Interviewer: The binder covers a largely helical surface of an archaeal 6,7-dimethyl-8-ribityllumazine synthase, an enzyme of riboflavin biosynthesis.

The target sequence is: MRARIGVVVSELNSRVTERMLGSLLDQADRLKVEIRRVCKVPGLLDAPLVVKELLKMDEIDAVIVLGSIVKETSLEDYIFNQVISKLIDLSLHYEKPVSFGISGPGIYWSEGLSSLGAEEYAKMSLEAALNNLNLLGELRGR

The starting binder, 82 residues long, is: MSKEDILIEKIIEYGIYFANSDPEFAKAFFNYQTAMLYGLKLVKEGNEEAKEIIRSLLEKVIEKAENEEAKSKFEELLEILN

Predicted structure:
Amino acid sequence: MRARIGVVVSELNSRVTERMLGSLLDQADRLKVEIRRVCKVPGLLDAPLVVKELLKMDEIDAVIVLGSIVKETSLEDYIFNQVISKLIDLSLHYEKPVSFGISGPGIYWSEGLSSLGAEEYAKMSLEAALNNLNLLGELRGR
Amino acid sequence: MSKEDILIEKIIEYGIYFANSDPEFAKAFFNYQTAMLYGLKLVKEGNEEAKEIIRSLLEKVIEKAENEEAKSKFEELLEILN
């Protein structure tokens, strides 16, 4: 069964996030994965509501969130952590993977990946989504 | 609050916290967190078979962690699962 993916991309630092989206779309094409929806949001704080709407759609199997954090205050790490926590809650509630391709300060995902471009974060987020769909299939007896 | 609910809450809390300082932990955690959390929801609903998969995934996260506190906290979670 071909995975059907929704993508939510933050427009904050759009120069970076557009490259991330391009990399993700190229990777999806190589893997024959369907990107069913692409939604652009002004920033990561705007992502949870849109992700929720995509997760409600029967034709969406997983959602990927792409973003880049530009740290201008001491609060960006806190805001990031809250957004991730809410997205994980949504993933569990709707029982569908939500994967993260997010770069920026407090590079928790990428401390050992700091030499990688944002494009690699996007590719890894797709690979994580597909891996989690496979694991969910195992858990469901498929 | 069930054991599974406690595990779900703590996996999310500790996972996000340690991901900010341990890149190898972060890679494993974000790669497996969906399956671990969904598996715990299934265990709560009576699917004991999911425990084996969750245990395996927790062990992988612990193995990849370089931060000793992250190892210790996730080992505590493994004990709770058992």
């Amino acid at each position: 069964m071909r995975a059907r993916i929704g993508v939510v991309v933050s427009e904050l630092n759009s120069r970076v996030t557009e490259r991330m989206l391009g990399s993700l779309l190229d990777q999806a094409d190589r893997l024959k994965v369907e990107i069913r929806r692409v939604c652009k949001v002004p920033g990561l704080l705007d992502a949870p509501l849109v992700v929720k709407e995509l997760l409600k759609m029967d034709e969406i199997d997983a959602v990927i969130v792409l973003g880049s954090i530009v740290k201008e205050t001491s609060l960006e790490d806190y805001i990031f952590n809250q957004v991730i926590s809410k997205l994980i809650d949504l993933s569990l509630h709707y029982e569908k993977p939500v994967s993260f391709g997010i770069s920026g300060p407090g590079i928790y995902w990428s401390e050992g990946l700091s030499s990688l471009g944002a494009e690699e974060y996007a590719k890894m987020s797709l690979e994580a989504a597909l891996n989690n769909l496979n694991l969910l299939g195992e858990l469901r007896g498929r | 609050m069930s054991k599974e609910d406690i595990l779900i809450e703590k996996i999310i809390e500790y996972g996000i916290y340690f991901a900010n300082s341990d890149p190898e932990f972060a890679k494993a955690f974000f790669n497996y967190q969906t399956a671990m959390l969904y598996g715990l929801k299934l265990v709560k609903e009576g699917n004991e078979e999911a425990k084996e998969i969750i245990r395996s995934l927790l062990e992988k996260v612990i193995e990849k962690a370089e931060n000793e506190e992250a190892k210790s906290k996730f080992e505590e979670l493994l004990e709770i699962l058992n």

How do they meet?

Designer: Mainly through the binder's first two helices. The first lies along the target helix running through Asn81 and Leu92, while the second crosses a strand at target Phe100 and reaches the helix bearing Asn132 and Leu139. All structures and outcomes here are computed predictions, not measurements.

Interviewer: What happens with valine in place of Ala19, in the binder's first helix?

Designer: The mutation is computed to be about neutral. Alanine rests against target Tyr108, whereas valine only grazes target Phe80. The starting design remains the parent, the best so far, on which new mutations are made.

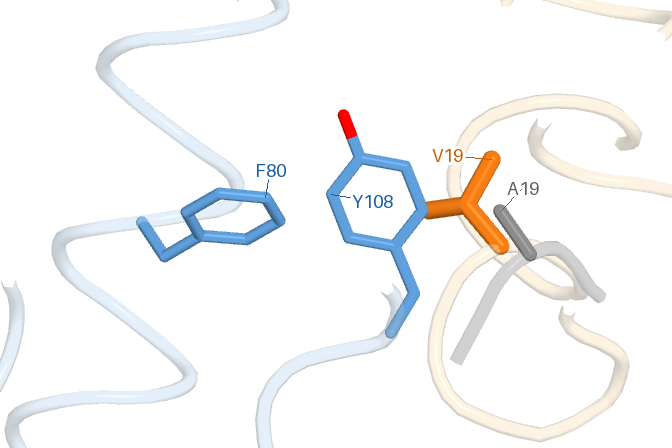
Valine (orange) in place of binder Ala19 (gray), with target Phe80 and Tyr108 in blue. The close-ups each come from a single predicted structure, whose polar contacts are dashed; the description keeps to bonds found in a majority of the models.

Interviewer: And lysine in place of Asn20, with asparagine in place of Phe30?

Designer: That pair is computed to be strongly favorable, and this design becomes the parent. Lys20 keeps a hydrogen bond to target Asn81, gains a salt bridge with Asp77 and lies against Phe80. In the second helix, Asn30 gives up phenylalanine's hydrophobic contacts and hydrogen bonds to the backbone of target Phe100. Either polar gain could explain the result.

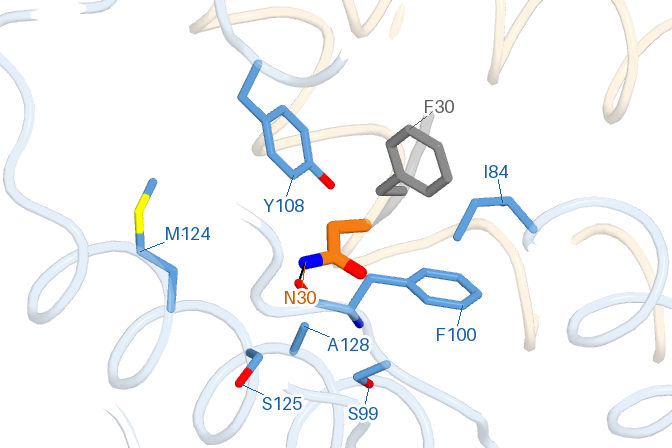
Asparagine in place of binder Phe30, near target Ile84, Phe100, Tyr108 and Ala128.

Interviewer: What about threonine in place of Ile16 and histidine in place of Asn31?

Designer: Together they are computed to be strongly unfavorable. Ile16 spans target Asn81, Ile84, Ser85 and Ile88, but the smaller threonine reaches only Ile84. His31 preserves the asparagine's contacts, so lost packing at 16 is the likelier cause, though it is not isolated.

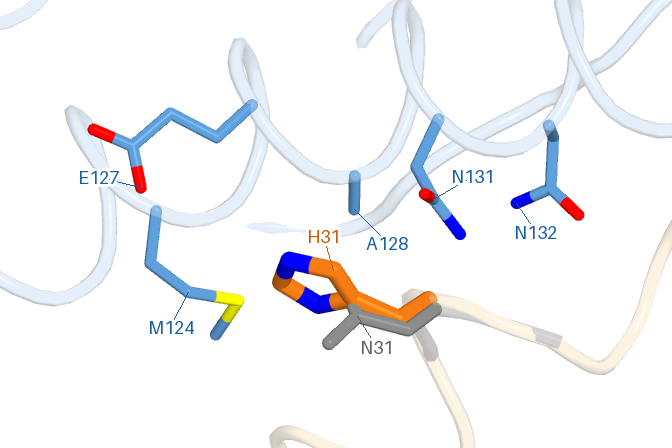
Histidine in place of binder Asn31, near target Ala128, Asn131 and Asn132.

Interviewer: How does methionine in place of Ala19 fare?

Designer: It is computed to be favorable and is carried forward. Methionine retains the contact with target Tyr108 and adds Phe80. Its long, flexible side chain probably settles against aromatic surface that alanine and valine cannot cover.

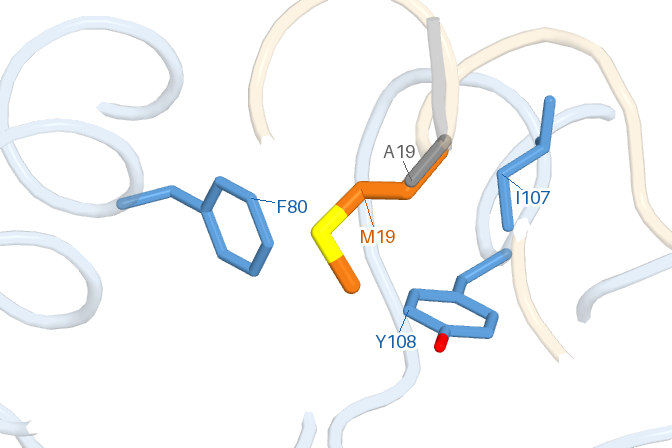
Methionine in place of binder Ala19, with target Phe80, Ile107 and Tyr108.

Interviewer: In the second helix, what does glutamine in place of Thr34 do?

Designer: The effect is computed to be highly unfavorable. Threonine sits among target Pro97, Asn132 and Leu136. Glutamine loses Leu136 and hydrogen bonds to the backbone of target Val98, while binder Gln33 loses its own bond there. The longer side chain seems to displace its neighbor, sacrificing packing for no net gain.

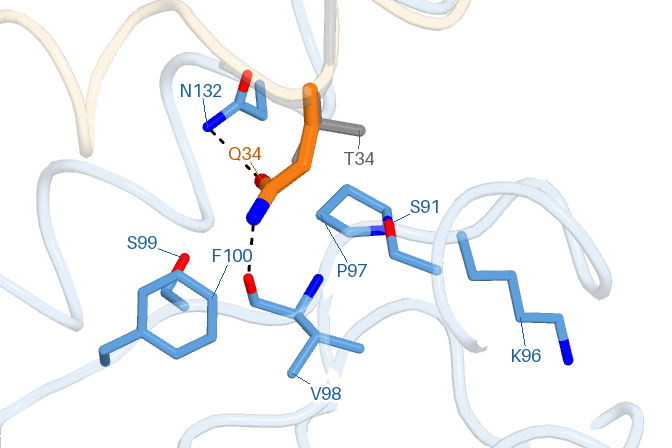
Glutamine in place of binder Thr34, beside target Pro97, Val98 and Asn132.

Interviewer: Suppose there is valine in place of Lys20 and leucine in place of Asn30.

Designer: This design is computed to be unfavorable. Valine still touches target Phe80 but cannot pair with Asp77 or Asn81. Leucine meets target Phe100 without bonding to its backbone. Hydrophobic contact apparently fails to repay the lost polar interactions.

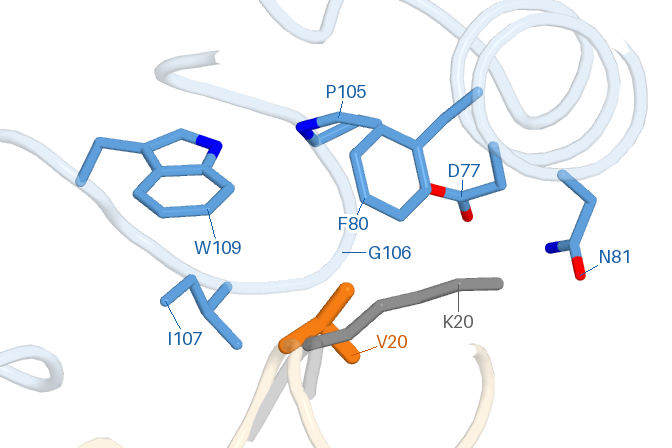
Valine in place of binder Lys20, with target Asp77, Phe80 and Asn81.

Interviewer: And phenylalanine in place of Asn30, with methionine in place of Leu37?

Designer: Those are computed to be strongly unfavorable. The restored ring contacts target Phe100 and Trp109, but the hydrogen bonds from binder positions 30 and 33 to the target strand disappear. Met37 only brushes target Leu92, where leucine sits snugly, so both mutations may contribute.

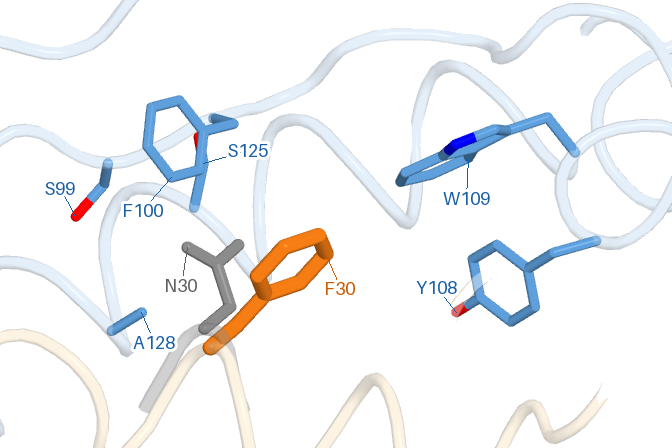
Phenylalanine in place of binder Asn30, near target Phe100, Tyr108 and Trp109.

Interviewer: What comes of phenylalanine in place of Ile16 and leucine in place of Lys27?

Designer: The combination is computed to be very unfavorable, and the binder cannot be placed reliably. In the parent, Ile16 lies against target Asn81, Ile84 and Ser85, and Lys27 against target Met124. A ring might crowd the target helix, but there are no dependable new contacts to confirm that.

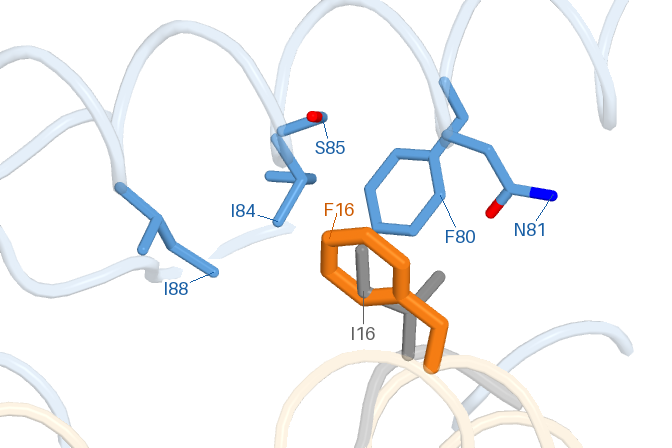
Phenylalanine in place of binder Ile16, with target Asn81, Ile84 and Ser85.

Interviewer: How about phenylalanine in place of Met19, plus glutamate in place of Tyr32?

Designer: They are computed to be highly unfavorable, leaving the binding arrangement uncertain. The parent's Met19 touches target Phe80 and Tyr108, and its Tyr32 covers target Leu135. A rigid ring may fit poorly at 19, or a charge may be unwelcome beside that leucine.

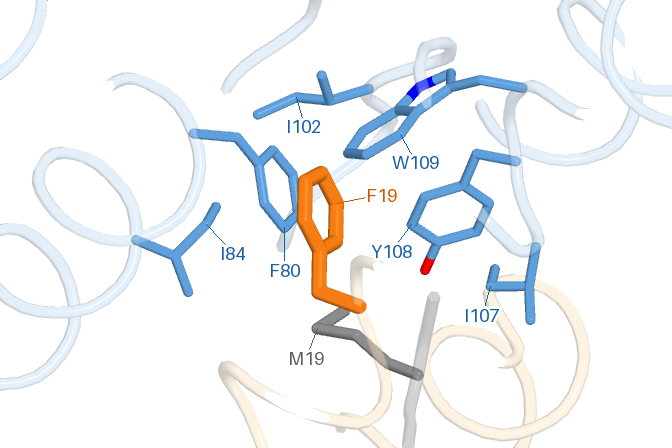
Phenylalanine in place of binder Met19, overlaid on the parent's pose near target Phe80 and Tyr108.

Interviewer: What does tyrosine in place of Asn30 do alone?

Designer: It is computed to be strongly unfavorable. Tyrosine contacts target Phe100, Tyr121 and Met124 but forfeits the hydrogen bond to the Phe100 backbone. This isolates position 30 and suggests, in keeping with the leucine and phenylalanine designs, that a compact polar partner suits the strand better than bulk.

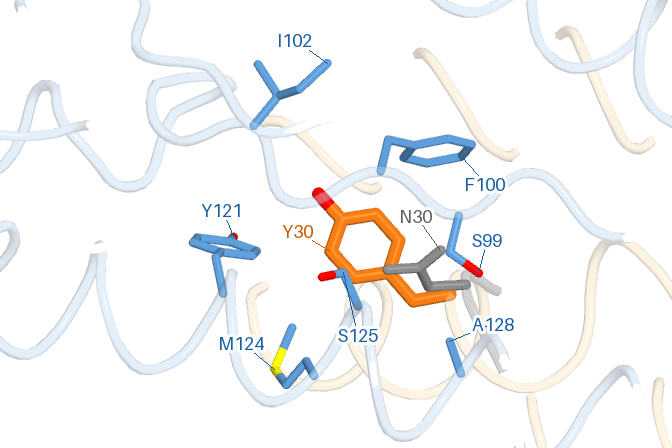
Tyrosine in place of binder Asn30, among target Phe100, Tyr121 and Met124.

Interviewer: And isoleucine in place of Glu49, in the third helix?

Designer: That is computed to be essentially neutral, so the parent stays. Neither residue makes lasting contact with the target, which probably explains why removing the charge matters little.

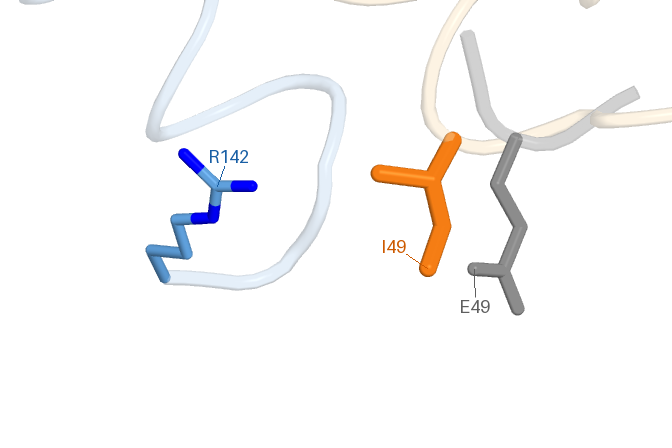
Isoleucine in place of binder Glu49, with target Arg142.

Interviewer: Consider isoleucine in place of Pro23 and glutamate in place of Thr34.

Designer: The design is computed to be very unfavorable. Position 23 touches target Leu113 either way. Glu34 behaves like the earlier glutamine, leaving target Leu136 and bonding to the Val98 backbone as binder Gln33 lets go. The repetition suggests that excess length at 34 is a problem, whatever the charge.

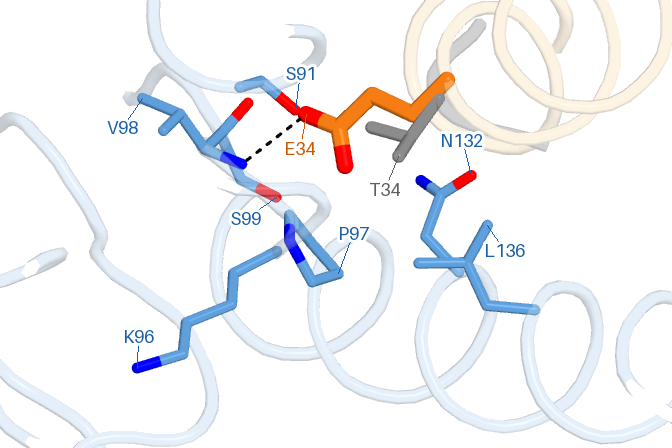
Glutamate in place of binder Thr34, near target Pro97, Val98 and Leu136.

Interviewer: What about asparagine in place of Lys20, with leucine in place of Ala35?

Designer: This pair is computed to be strongly unfavorable, with no trustworthy placement of the binder. Asparagine cannot reproduce lysine's salt bridge to target Asp77. Ala35 sits close against target Asn132 and Leu135, where leucine may lack room. Either explanation is tentative.

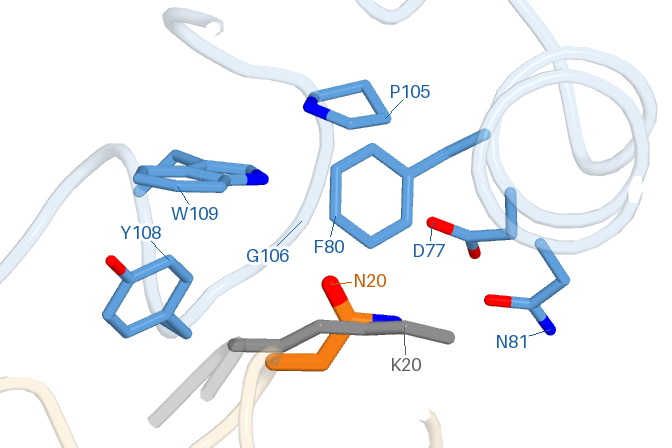
Asparagine in place of binder Lys20, with target Asp77, Phe80 and Asn81.

Interviewer: And glycine in place of Lys27, with arginine in place of Ala35?

Designer: These are computed to be highly unfavorable, and the predicted complex is unreliable. Glycine removes the side chain that meets target Met124 and may loosen the binder's helix. Arginine brings bulk and charge where alanine meets target Leu135. Their effects cannot be separated.

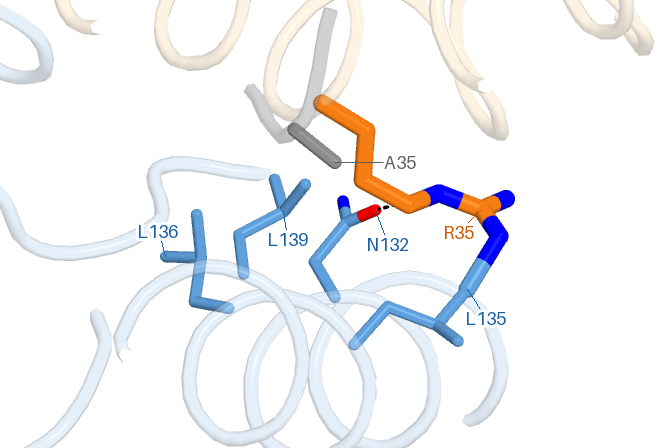
Arginine in place of binder Ala35, beside target Asn132, Leu135 and Leu139.

Interviewer: What happens with alanine in place of Met19 and asparagine in place of Lys20?

Designer: Restoring both starting residues is computed to be strongly unfavorable. Each touches target Tyr108, but their contacts with Phe80 vanish, along with lysine's links to Asp77 and Asn81. The loss exceeds the earlier gain from methionine alone, suggesting that Lys20 also contributes.

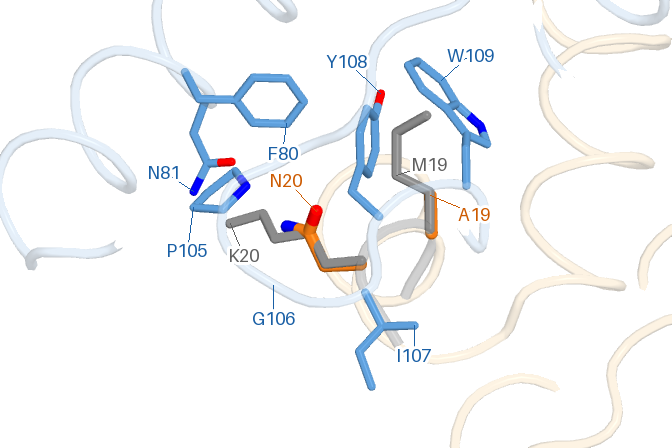
Alanine in place of binder Met19 and asparagine in place of Lys20, near target Phe80, Asn81 and Tyr108.

Interviewer: How do phenylalanine in place of Asp22 and tyrosine in place of Leu57 fare?

Designer: They are computed to be very unfavorable, and no dependable arrangement emerges. Asp22 lies in a binder loop without steady target contact, while Leu57, in the third helix, touches target Leu135. The binder's own fold might suffer, but the contacts do not settle the cause.

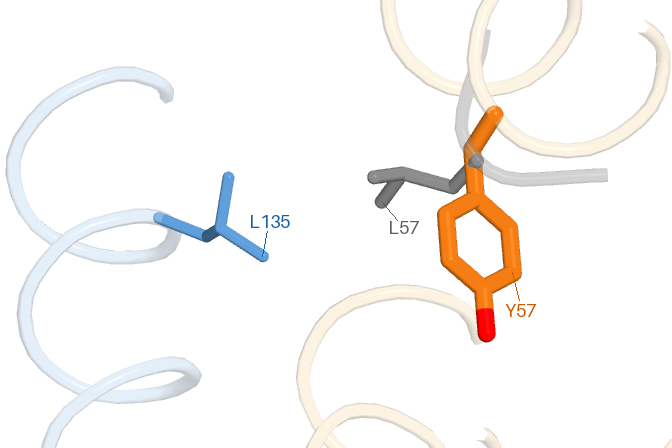
Tyrosine in place of binder Leu57, overlaid on the parent's pose beside target Leu135.

Interviewer: And serine in place of Asn31, with valine in place of Ile54?

Designer: This design is computed to be favorable and becomes the parent. Like asparagine, Ser31 touches target Ala128 and bonds through its own backbone to Asn131 and Asn132. Position 54, in the third helix, has no steady target contact either way. Binder Pro23 gains a contact with target Ser110, but that hardly explains the improvement, and neither mutation can claim it alone.

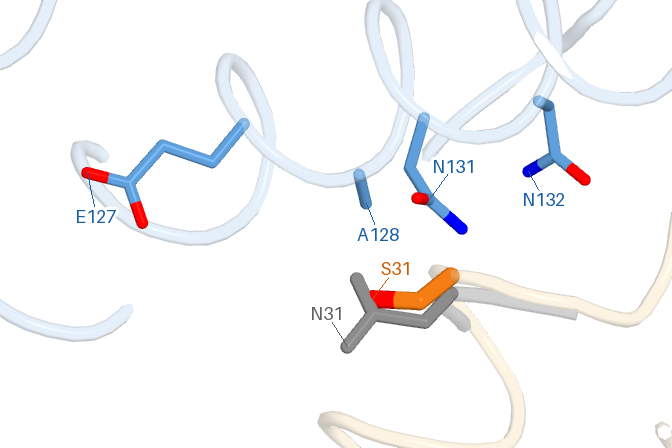
Serine in place of binder Asn31, with target Ala128, Asn131 and Asn132.

Interviewer: Which design is best overall?

Designer: That one, which carries Met19, Lys20, Asn30, Ser31 and Val54. Together these mutations are computed to be strongly favorable relative to the start, and the interface is predicted with confidence.

Its sequence is: MSKEDILIEKIIEYGIYFMKSDPEFAKAFNSYQTAMLYGLKLVKEGNEEAKEIVRSLLEKVIEKAENEEAKSKFEELLEILN

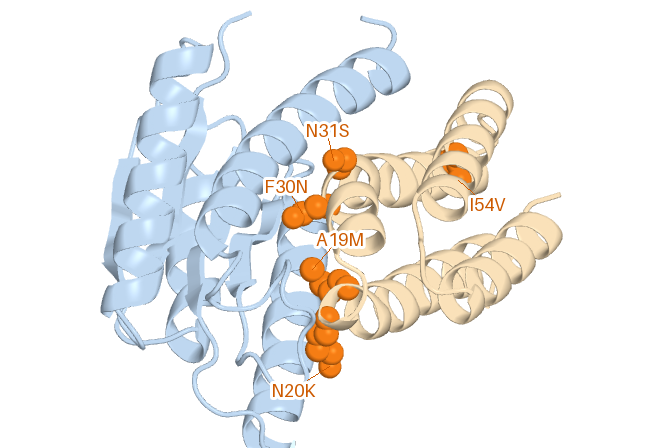
The final complex, with the target pale blue, the binder pale orange and side chains that differ from the start as orange spheres.

Interviewer: So what does this target want from a binder?

Designer: The predictions favor hydrophobic packing around well-placed polar contacts. On the binder's first helix, that means isoleucine at 16 against target Ile84, flexible methionine at 19 against Phe80, and lysine at 20 reaching Asp77 and Asn81.

On the second helix, they favor Asn30 and Gln33 bonding to the target backbone at Phe100 and Val98, with compact residues at 31, 34 and 35 close to target Asn132. Farther along, binder Leu37, Tyr38 and Leu42 cover target Leu92, Leu136 and Leu139, and binder Lys41 pairs with target Glu95, although no design isolates their value.

Single mutations give the clearest guidance: keep methionine at 19, and avoid an aromatic ring at 30 or a long polar side chain at 34. Paired mutations argue more tentatively against losing the positive charge at 20, replacing Ile16 or enlarging Ala35.